Side-chain edits to a minibinder against bacterial shikimate kinase

The binder covers a patch of bacterial shikimate kinase made up of a strand, a short acidic helix, one face of a longer helix and the adjoining loops. It is a 66-residue minibinder that meets this surface with its first two helices and the loop between them. All structures and effects described here come from structure prediction, and binding has not been measured.

Target sequence: MSVGAATRPASSGSVTTTRVLLTGMSGVGKSALLAALRERGWRTVDADEDGLVTEYPDRTDLHLAELEAILRQPRHDRPLIVAATGEGQGQLYPFVDHVVLLTAPWPVLEERLATRSGNAFGKEPGERERVRADVETYEPLLRRGADLVVDTSQVALEDLAEQIDALATQEDAR

Starting binder sequence: MSREEERRRLGEALARLLEGIRDDFESEEAFEEFVELLAERKGFKDAEEFYRWLREAYPGLRPPRQ

This is the structural model for those sequences.
């Protein structure tokens, strides 16, 4: 008969790698950071590029069950970063060690979006204003959920990747 | 982009995702359960149909254990 107070977790030896949720509005630099971290051995998931979202005219719904399943895997020697921005993302926060928000000033976002689309950005009536309004509406909400906020216009990509990579080596120290 | 090309790109993206995270799962059974969840989300009849479609789009995805 066990004289114990608490039930042990099913896998006590599954001290796992660092898990990061990367979030931010379109154009802040999430894809570039994921690519840089992939080169450093991180496991990367991009909810948008990997088809783990459903897009509507007025919102992006995250496929939360799938993203949670990925984040809850307890046993690996590689850190994981998941990029996700959309409805319900706060439900993912309990499953990560850090929430990192990437930001950039509107003029920087506007230029990046235009460049990415080959100058197609802003051709639809009101598109530019809608995107700017979305940033203004949602960025404050994202800030409240973030552990680390980085303005990508102020930090070189390689330095940002190094900063994120350091999170995986400081799990016990913080 | 045509509907056929978009479908092919999605299949490749999902297959690459699955191959990249497969070893993160604590067992092949856990991975197969995730594949089943994803197949349902994507509207496939079952995981077998979905996995076959994925491998056609990206042959680099390792076959399921048999």
């Amino acid at each position: 008969m066990s004289v114990g107070a608490a039930t042990r977790p099913a896998s006590s030896g599954s001290v796992t790698t660092t898990r990061v949720l990367l979030t931010g509005m379109s154009g802040v630099g999430k894809s570039a950071l994921l690519a840089a971290l992939r080169e450093r051995g991180w496991r990367t998931v991009d909810a948008d590029e990997d088809g783990l979202v459903t897009e509507y005219p007025d919102r992006t719904d995250l496929h939360l069950a799938e993203l949670e399943a990925i984040l809850r895997q307890p046993r690996h020697d590689r850190p994981l970063i998941v990029a996700a921005t959309g409805e319900g993302q706060g439900q993912l926060y309990p499953f990560v060690d850090h929430v990192v928000l990437l930001t950039a000033p509107w003029p920087v976002l506007e230029e990046r979006l235009a460049t990415r689309s080959g100058n197609a950005f802003g051709k639809e009536p009101g598109e530019r204003e809608r995107v700017r309004a979305d940033v203004e509406t949602y960025e404050p909400l994202l800030r409240r959920g973030a552990d680390l906020v980085v303005d990508t216009s102020q930090v070189a990509l390689e330095d940002l990747a190094e900063q994120i990579d350091a999170l995986a080596t400081q799990e016990d120290a913080r | 982009m045509s509907r056929e090309e978009e479908r092919r790109r999605l299949g490749e993206a999902l297959a690459r995702l699955l191959e990249g995270i497969r070893d993160d799962f604590e067992s092949e059974e856990a991975f197969e359960e995730f594949v089943e969840l994803l197949a349902e989300r994507k509207g496939f009849k079952d995981a077998e149909e979905f996995y076959r479609w994925l491998r056609e789009a990206y042959p680099g995805l390792r076959p399921p254990r048999q």

On the binder's first helix, Leu17 rests against target Val45, Asp50 and Leu52, Ile21 meets target Ile70, and Gly20 and Asp24 engage target Arg43. On the second, Phe34, Leu37 and Arg41 gather around target Glu66. Each step edits the binder and is compared with the reference, the best design up to that point.

Step 1, Gly20Trp + Asp24Thr, is predicted to destabilize the complex greatly. Both first-helix positions bond to target Arg43 in the reference, Gly20 through its backbone and Asp24 through a salt bridge. The variant cannot be placed reliably, perhaps because threonine lacks the charge and tryptophan needs more room.

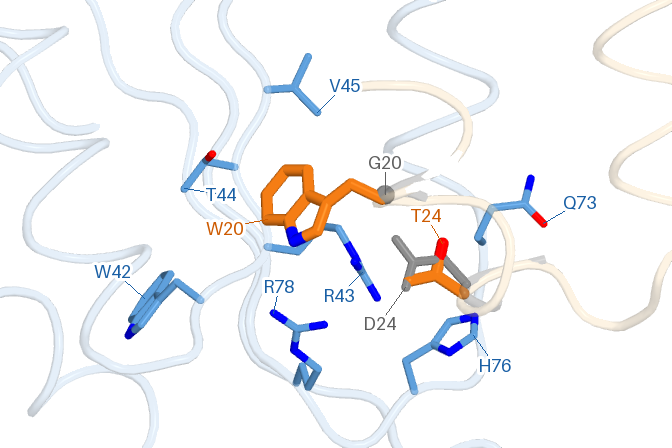
Gly20Trp and Asp24Thr overlaid on the reference pose near target Arg43 and Thr44, with old side chains gray, new ones orange and target residues blue. Throughout, dashed lines are the polar contacts of just the one model drawn; some don't hold up in repeat predictions, and the text doesn't count them.

With Leu14Ile + Glu26Ile + Phe34Leu + Leu38His in step 2, the modelled interaction gets weaker. Only binder Phe34 has substantial contacts to lose, with target Glu66, Ala69 and Ile70. Leucine may cover them less well, but the variant's position is uncertain.

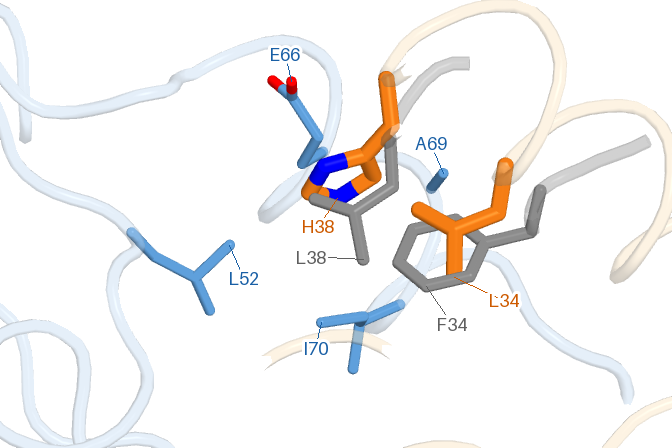
Phe34Leu and Leu38His beside target Leu52, Glu66, Ala69 and Ile70.

Step 3, Ile21Leu + Phe34Ala + Leu38Ile + Lys42Arg, makes the modelled interaction much weaker. No dependable pose emerges. Both binder residues that cover target Ile70 change, and alanine in place of the Phe34 ring probably leaves a gap.

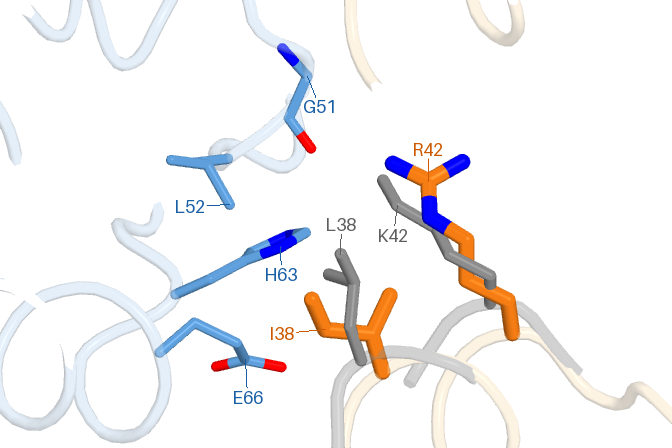
Lys42Arg and Leu38Ile overlaid on the reference pose near target Gly51, Leu52, His63 and Glu66.

Leu10Lys + Leu17Ile, step 4, is predicted to be strongly destabilizing. Binder Leu10 only grazes target Gly51, whereas Leu17 fits against target Val45, Asp50 and Leu52. Isoleucine branches closer to the backbone and may fit poorly, though no reliable pose is available to show it.

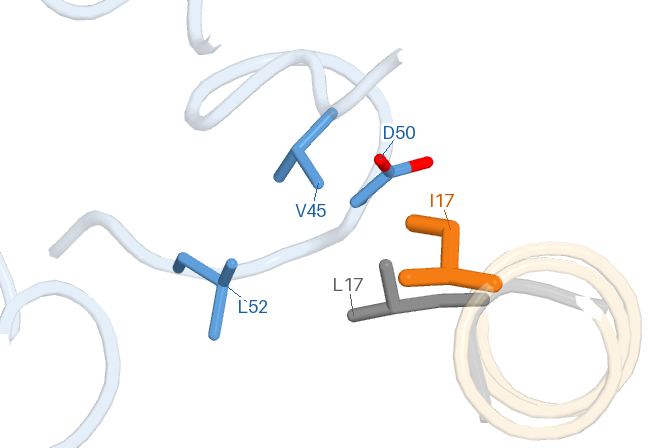
Leu17Ile overlaid on the reference pose near target Val45, Asp50 and Leu52.

In step 5, Asp23Gln + Asp24Val + Arg41His + Lys42Arg greatly weakens the modelled interaction. The placement is uncertain, but the edits take away the charges that pair binder Asp24 with target Arg43 and binder Arg41 with target Glu66, a plausible cause.

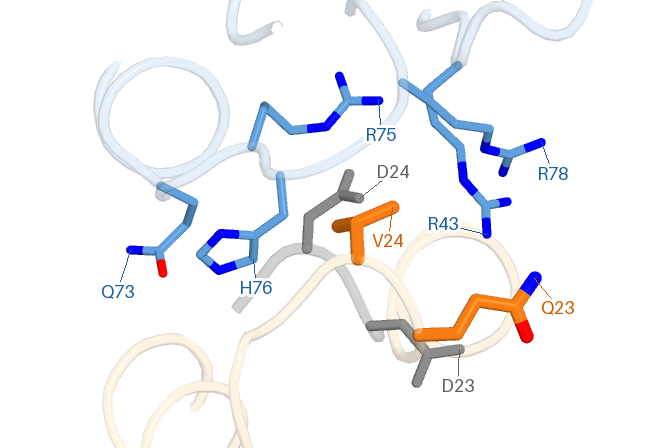
Asp24Val and Asp23Gln beside target Arg43, Gln73 and His76.

Step 6 brings Leu14Glu + Phe25Ile + Glu26Leu + Arg41Pro and a large predicted destabilization. The model finds no convincing arrangement. Proline cannot make the salt bridge to target Glu66 and may distort the second helix, while binder Glu14 would bring like charge toward target Asp50.

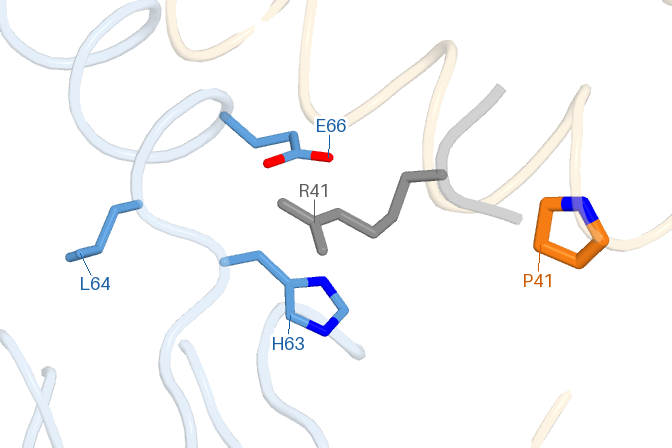
Arg41Pro overlaid on the reference pose near target His63, Leu64 and Glu66.

Phe25Trp + Leu37Val, step 7, is predicted to stabilize the complex greatly and becomes the reference. In the binder's loop, Phe25 lies against target Gln73, while the larger tryptophan also reaches Ala69 and Ile70 and hydrogen bonds to Gln73. Binder Val37 gives up target Ala65 and only brushes Glu66. Binder Arg9 gains a salt bridge with target Glu49, and Gly20 loses its bond to Arg43. The ring's wider coverage is a likely contributor, although neither edit is tested alone.

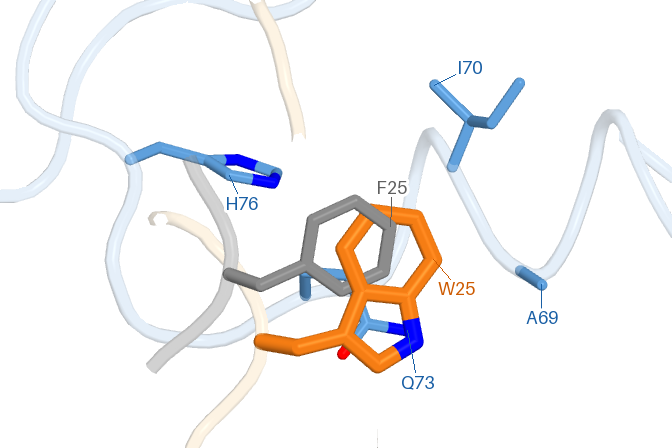
Phe25Trp beside target Ala69, Ile70 and Gln73.

After Arg9Pro + Leu17Thr + Glu26Arg + Lys42Leu in step 8, the modelled interaction is far weaker. The pose is unresolved. Proline removes the charge that pairs with target Glu49, threonine offers less surface to Val45, and leucine lacks the amine that can bond to the Gly51 backbone.

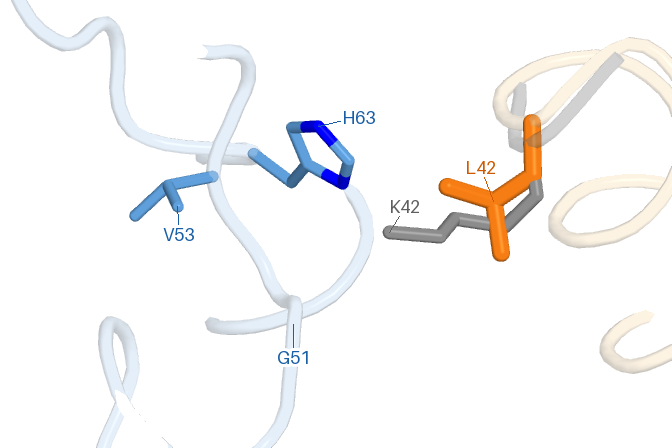
Lys42Leu overlaid on the reference pose near target Gly51, Val53 and His63.

Step 9, Leu10Gln + Glu12Arg + Trp25Phe + Val37Leu, is predicted to destabilize the complex sharply. Binder positions 10 and 12 make no lasting contact in the variant, and the other edits undo step 7. Leu37 regains target Ala65, but Phe25 gives up target Ala69, Ile70 and the hydrogen bond to Gln73. Added contacts from binder Asp24 and Glu26 apparently do not compensate.

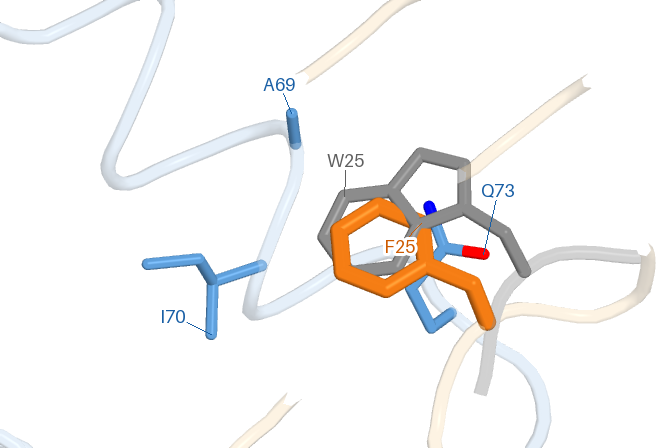
Trp25Phe beside target Ala69, Ile70 and Gln73.

With Gly20Arg + Trp25Phe + Leu38Arg + Lys42Tyr in step 10, the modelled interaction gets stronger, and all four edits carry forward. On the first helix, Arg20 replaces a glycine that scarcely meets the target, forming a salt bridge with target Asp50 and a hydrogen bond to the Thr44 backbone. On the second, Leu38 only skims target Leu52 and Glu66, whereas Arg38 lies against both, pairs with the Glu66 charge and hydrogen bonds to His63 and the Gly51 backbone. Binder Tyr42 keeps the lysine's bond to target Gly51 and adds contact with His63.

Long, positive side chains suit this acidic surface. Together these gains seem to outweigh the smaller reach of binder Phe25 and the loss of the Arg9 salt bridge.

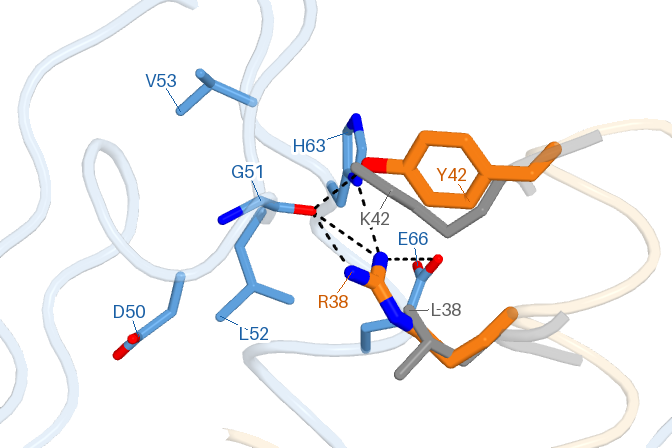
Leu38Arg and Lys42Tyr beside target Gly51, Leu52, His63 and Glu66.

Step 11, Arg20Glu + Glu26Gln + Glu33Lys + Arg41Tyr, leaves the modelled interaction much weaker. No trustworthy pose results. Binder Glu20 would be expected to repel target Asp50, and Tyr41 cannot form a salt bridge with target Glu66.

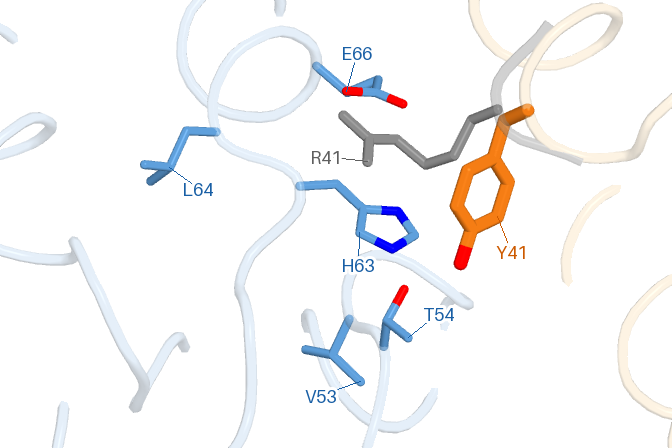
Arg41Tyr overlaid on the reference pose near target His63, Leu64 and Glu66.

Ala30Tyr + Tyr42Trp in step 12 is predicted to destabilize the complex markedly. Binder Ala30 sits just within reach of target Gln73, and Tyr42 lies by Gly51 and His63. Either larger ring could crowd the interface, but the uncertain pose leaves the cause open.

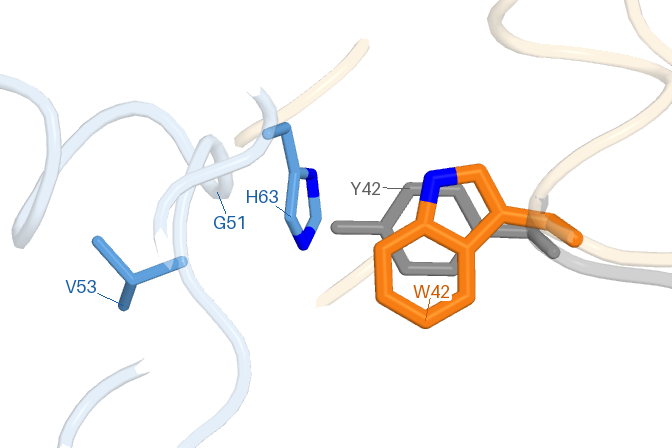
Tyr42Trp beside target Gly51, Val53 and His63.

For step 13, Leu17Pro + Asp24Tyr + Glu33Arg + Val37Arg, the predicted destabilization is large. The binder has no well-defined placement. Proline probably disrupts the first helix where it meets target Val45, and tyrosine lacks the charge to pair with target Arg43.

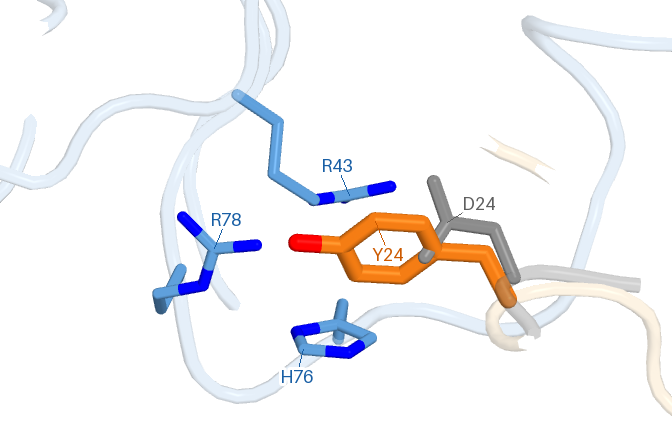
Asp24Tyr overlaid on the reference pose near target Arg43, His76 and Arg78.

Step 14, Gly11Ala + Val37Leu, is predicted to stabilize the complex, and the variant becomes the reference. Binder Val37 contacts target Glu66, while the longer leucine also reaches Ala65. Ala11 has no persistent target contact but may steady the first helix. Binder Arg38 trades its Glu66 salt bridge for a hydrogen bond to the target Asp50 backbone. The same leucine appears in the weaker variant of step 9, so its value may depend on the accompanying residues.

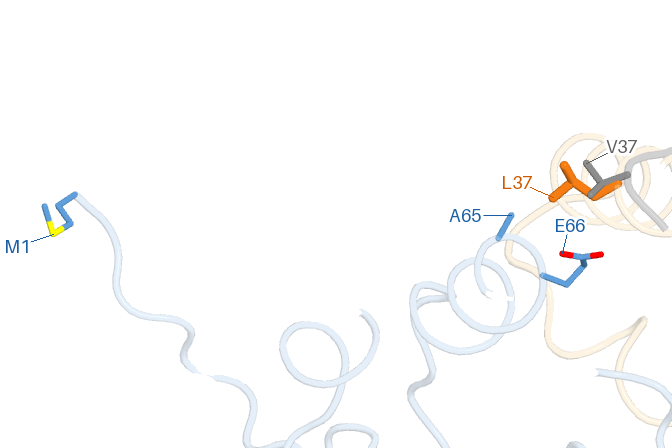
Val37Leu beside target Ala65 and Glu66.

Phe25Thr + Glu26Gln + Arg38Ala + Arg41Lys, step 15, makes the modelled interaction far weaker. The pose is unreliable. Alanine cannot reproduce the hydrogen bonds from binder Arg38 to target Asp50, Gly51 and His63, and threonine removes the ring beside target Gln73.

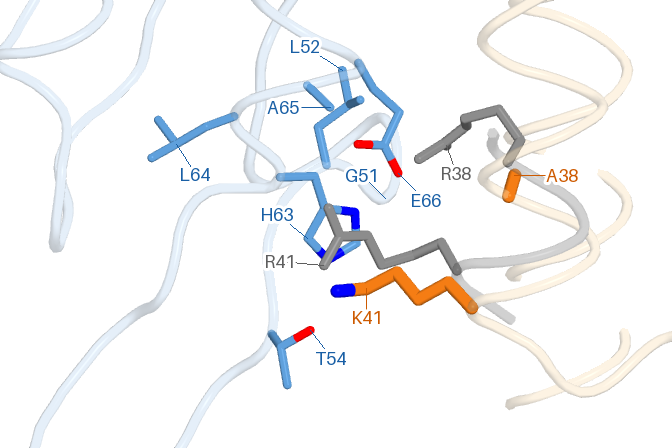
Arg38Ala and Arg41Lys overlaid on the reference pose near target Gly51, His63 and Glu66.

In step 16, Leu37Glu + Arg38Pro is predicted to destabilize the complex greatly. Binder Glu37 loses target Ala65 and puts a negative charge close to Glu66. Pro38 still touches target Glu66 but has none of the arginine's hydrogen bonds, and binder Leu14 and Tyr42 lose contacts too. Repulsion and lost bonding probably both contribute.

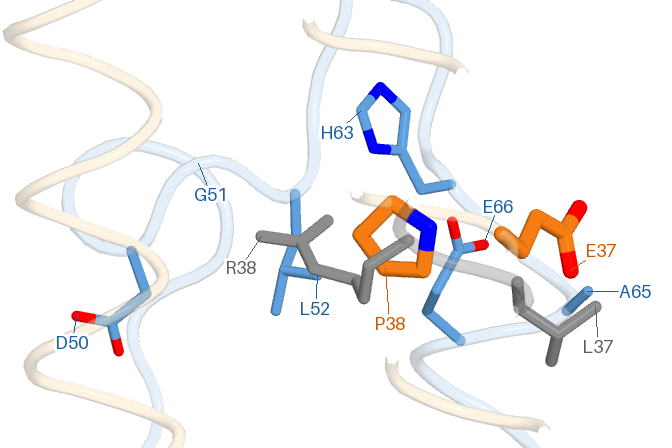
Arg38Pro and Leu37Glu beside target Gly51, His63, Ala65 and Glu66.

The edits of step 17, Leu14Ile + Leu17His + Ala30Arg + Leu37Phe, weaken the modelled interaction sharply. Binder His17 gains a hydrogen bond to target Asp50 but loses Leu52. Ile14 draws back from target Gly51, Phe37 misses Ala65, and Arg30 stays marginal. Binder Arg38 also loses its bond to target His63. One new polar contact seems a poor exchange for close nonpolar fit.

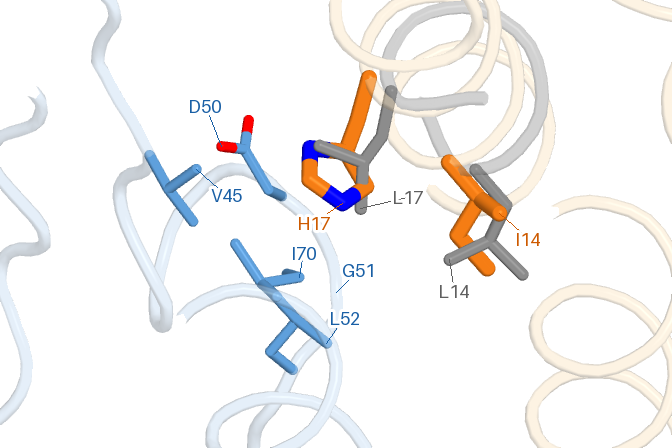
Leu17His and Leu14Ile beside target Val45, Asp50, Gly51 and Leu52.

With Phe34Met + Leu37Val in step 18, the modelled interaction gets weaker. Binder Met34 touches target Ala69 instead of Ile70, and Val37 no longer reaches Ala65. Binder Phe25 spreads onto target Ala69 and Ile70, and Arg38 regains its Glu66 salt bridge. However, Arg38 loses target Asp50 and Leu52, and Tyr42 loses His63, suggesting a less favorable seating of the second helix.

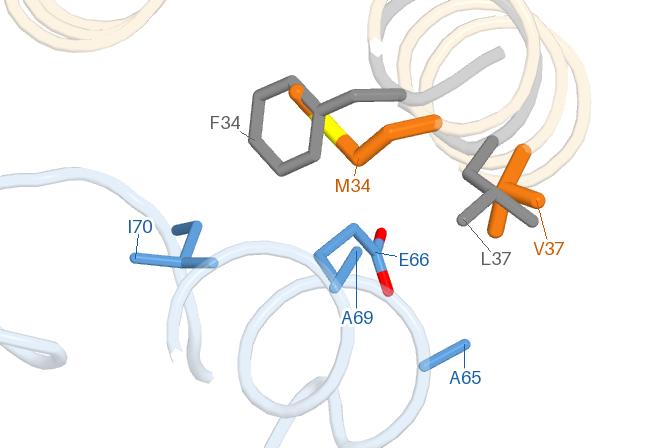
Phe34Met and Leu37Val beside target Ala65, Glu66, Ala69 and Ile70.

Step 19, Ala30Glu + Phe34Tyr + Leu37Val + Arg38Lys, is predicted to be strongly destabilizing. The variant cannot be positioned with confidence. Lysine keeps the charge at binder position 38 but may not span as many hydrogen-bond partners, and tyrosine would bring a hydroxyl toward nonpolar target Ile70.

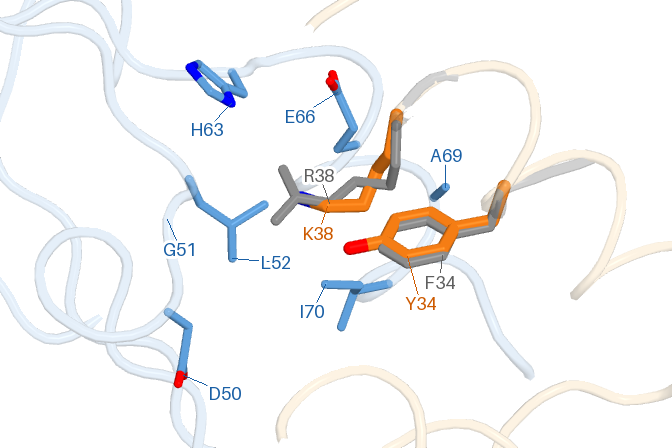
Arg38Lys and Phe34Tyr overlaid on the reference pose near target Gly51, His63, Glu66 and Ile70.

The best design overall comes from step 14 and differs from the start by Gly11Ala + Gly20Arg + Leu38Arg + Lys42Tyr. Its modelled interaction is far stronger than that of the start, and its interface is predicted with confidence.

Final binder sequence: MSREEERRRLAEALARLLERIRDDFESEEAFEEFVELRAERYGFKDAEEFYRWLREAYPGLRPPRQ

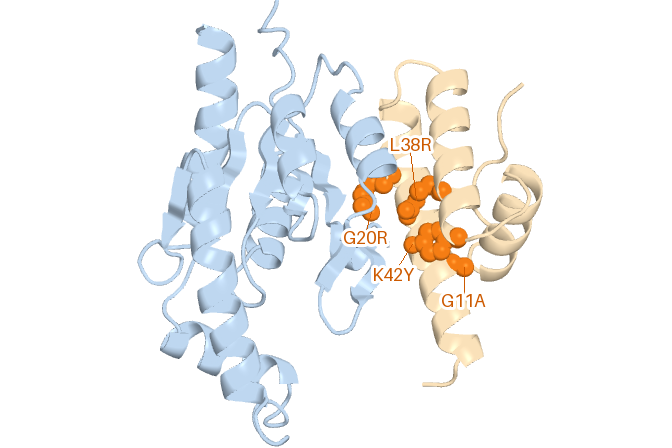
The final complex, with the target pale blue, the binder pale orange and side chains that differ from the start as orange spheres.

The predictions favor a nonpolar center bordered by complementary charges, although edits always come in groups and individual roles are inferred. The center uses binder Leu17 against target Val45 and Leu52, Ile21 and Phe34 against target Ile70, and Leu37 against target Ala65. An aromatic ring at binder position 25 suits target Gln73, and Tyr42 suits Gly51 and His63. At the border, the target favors arginine at binder position 20 for Asp50, at 38 for His63 and the backbone of Asp50 and Gly51, and at 41 for Glu66, with aspartate at 24 for Arg43. The predictions argue against negative charge facing target Asp50 or Glu66, proline in the contacting helices, and replacing binder Leu17 or Phe34.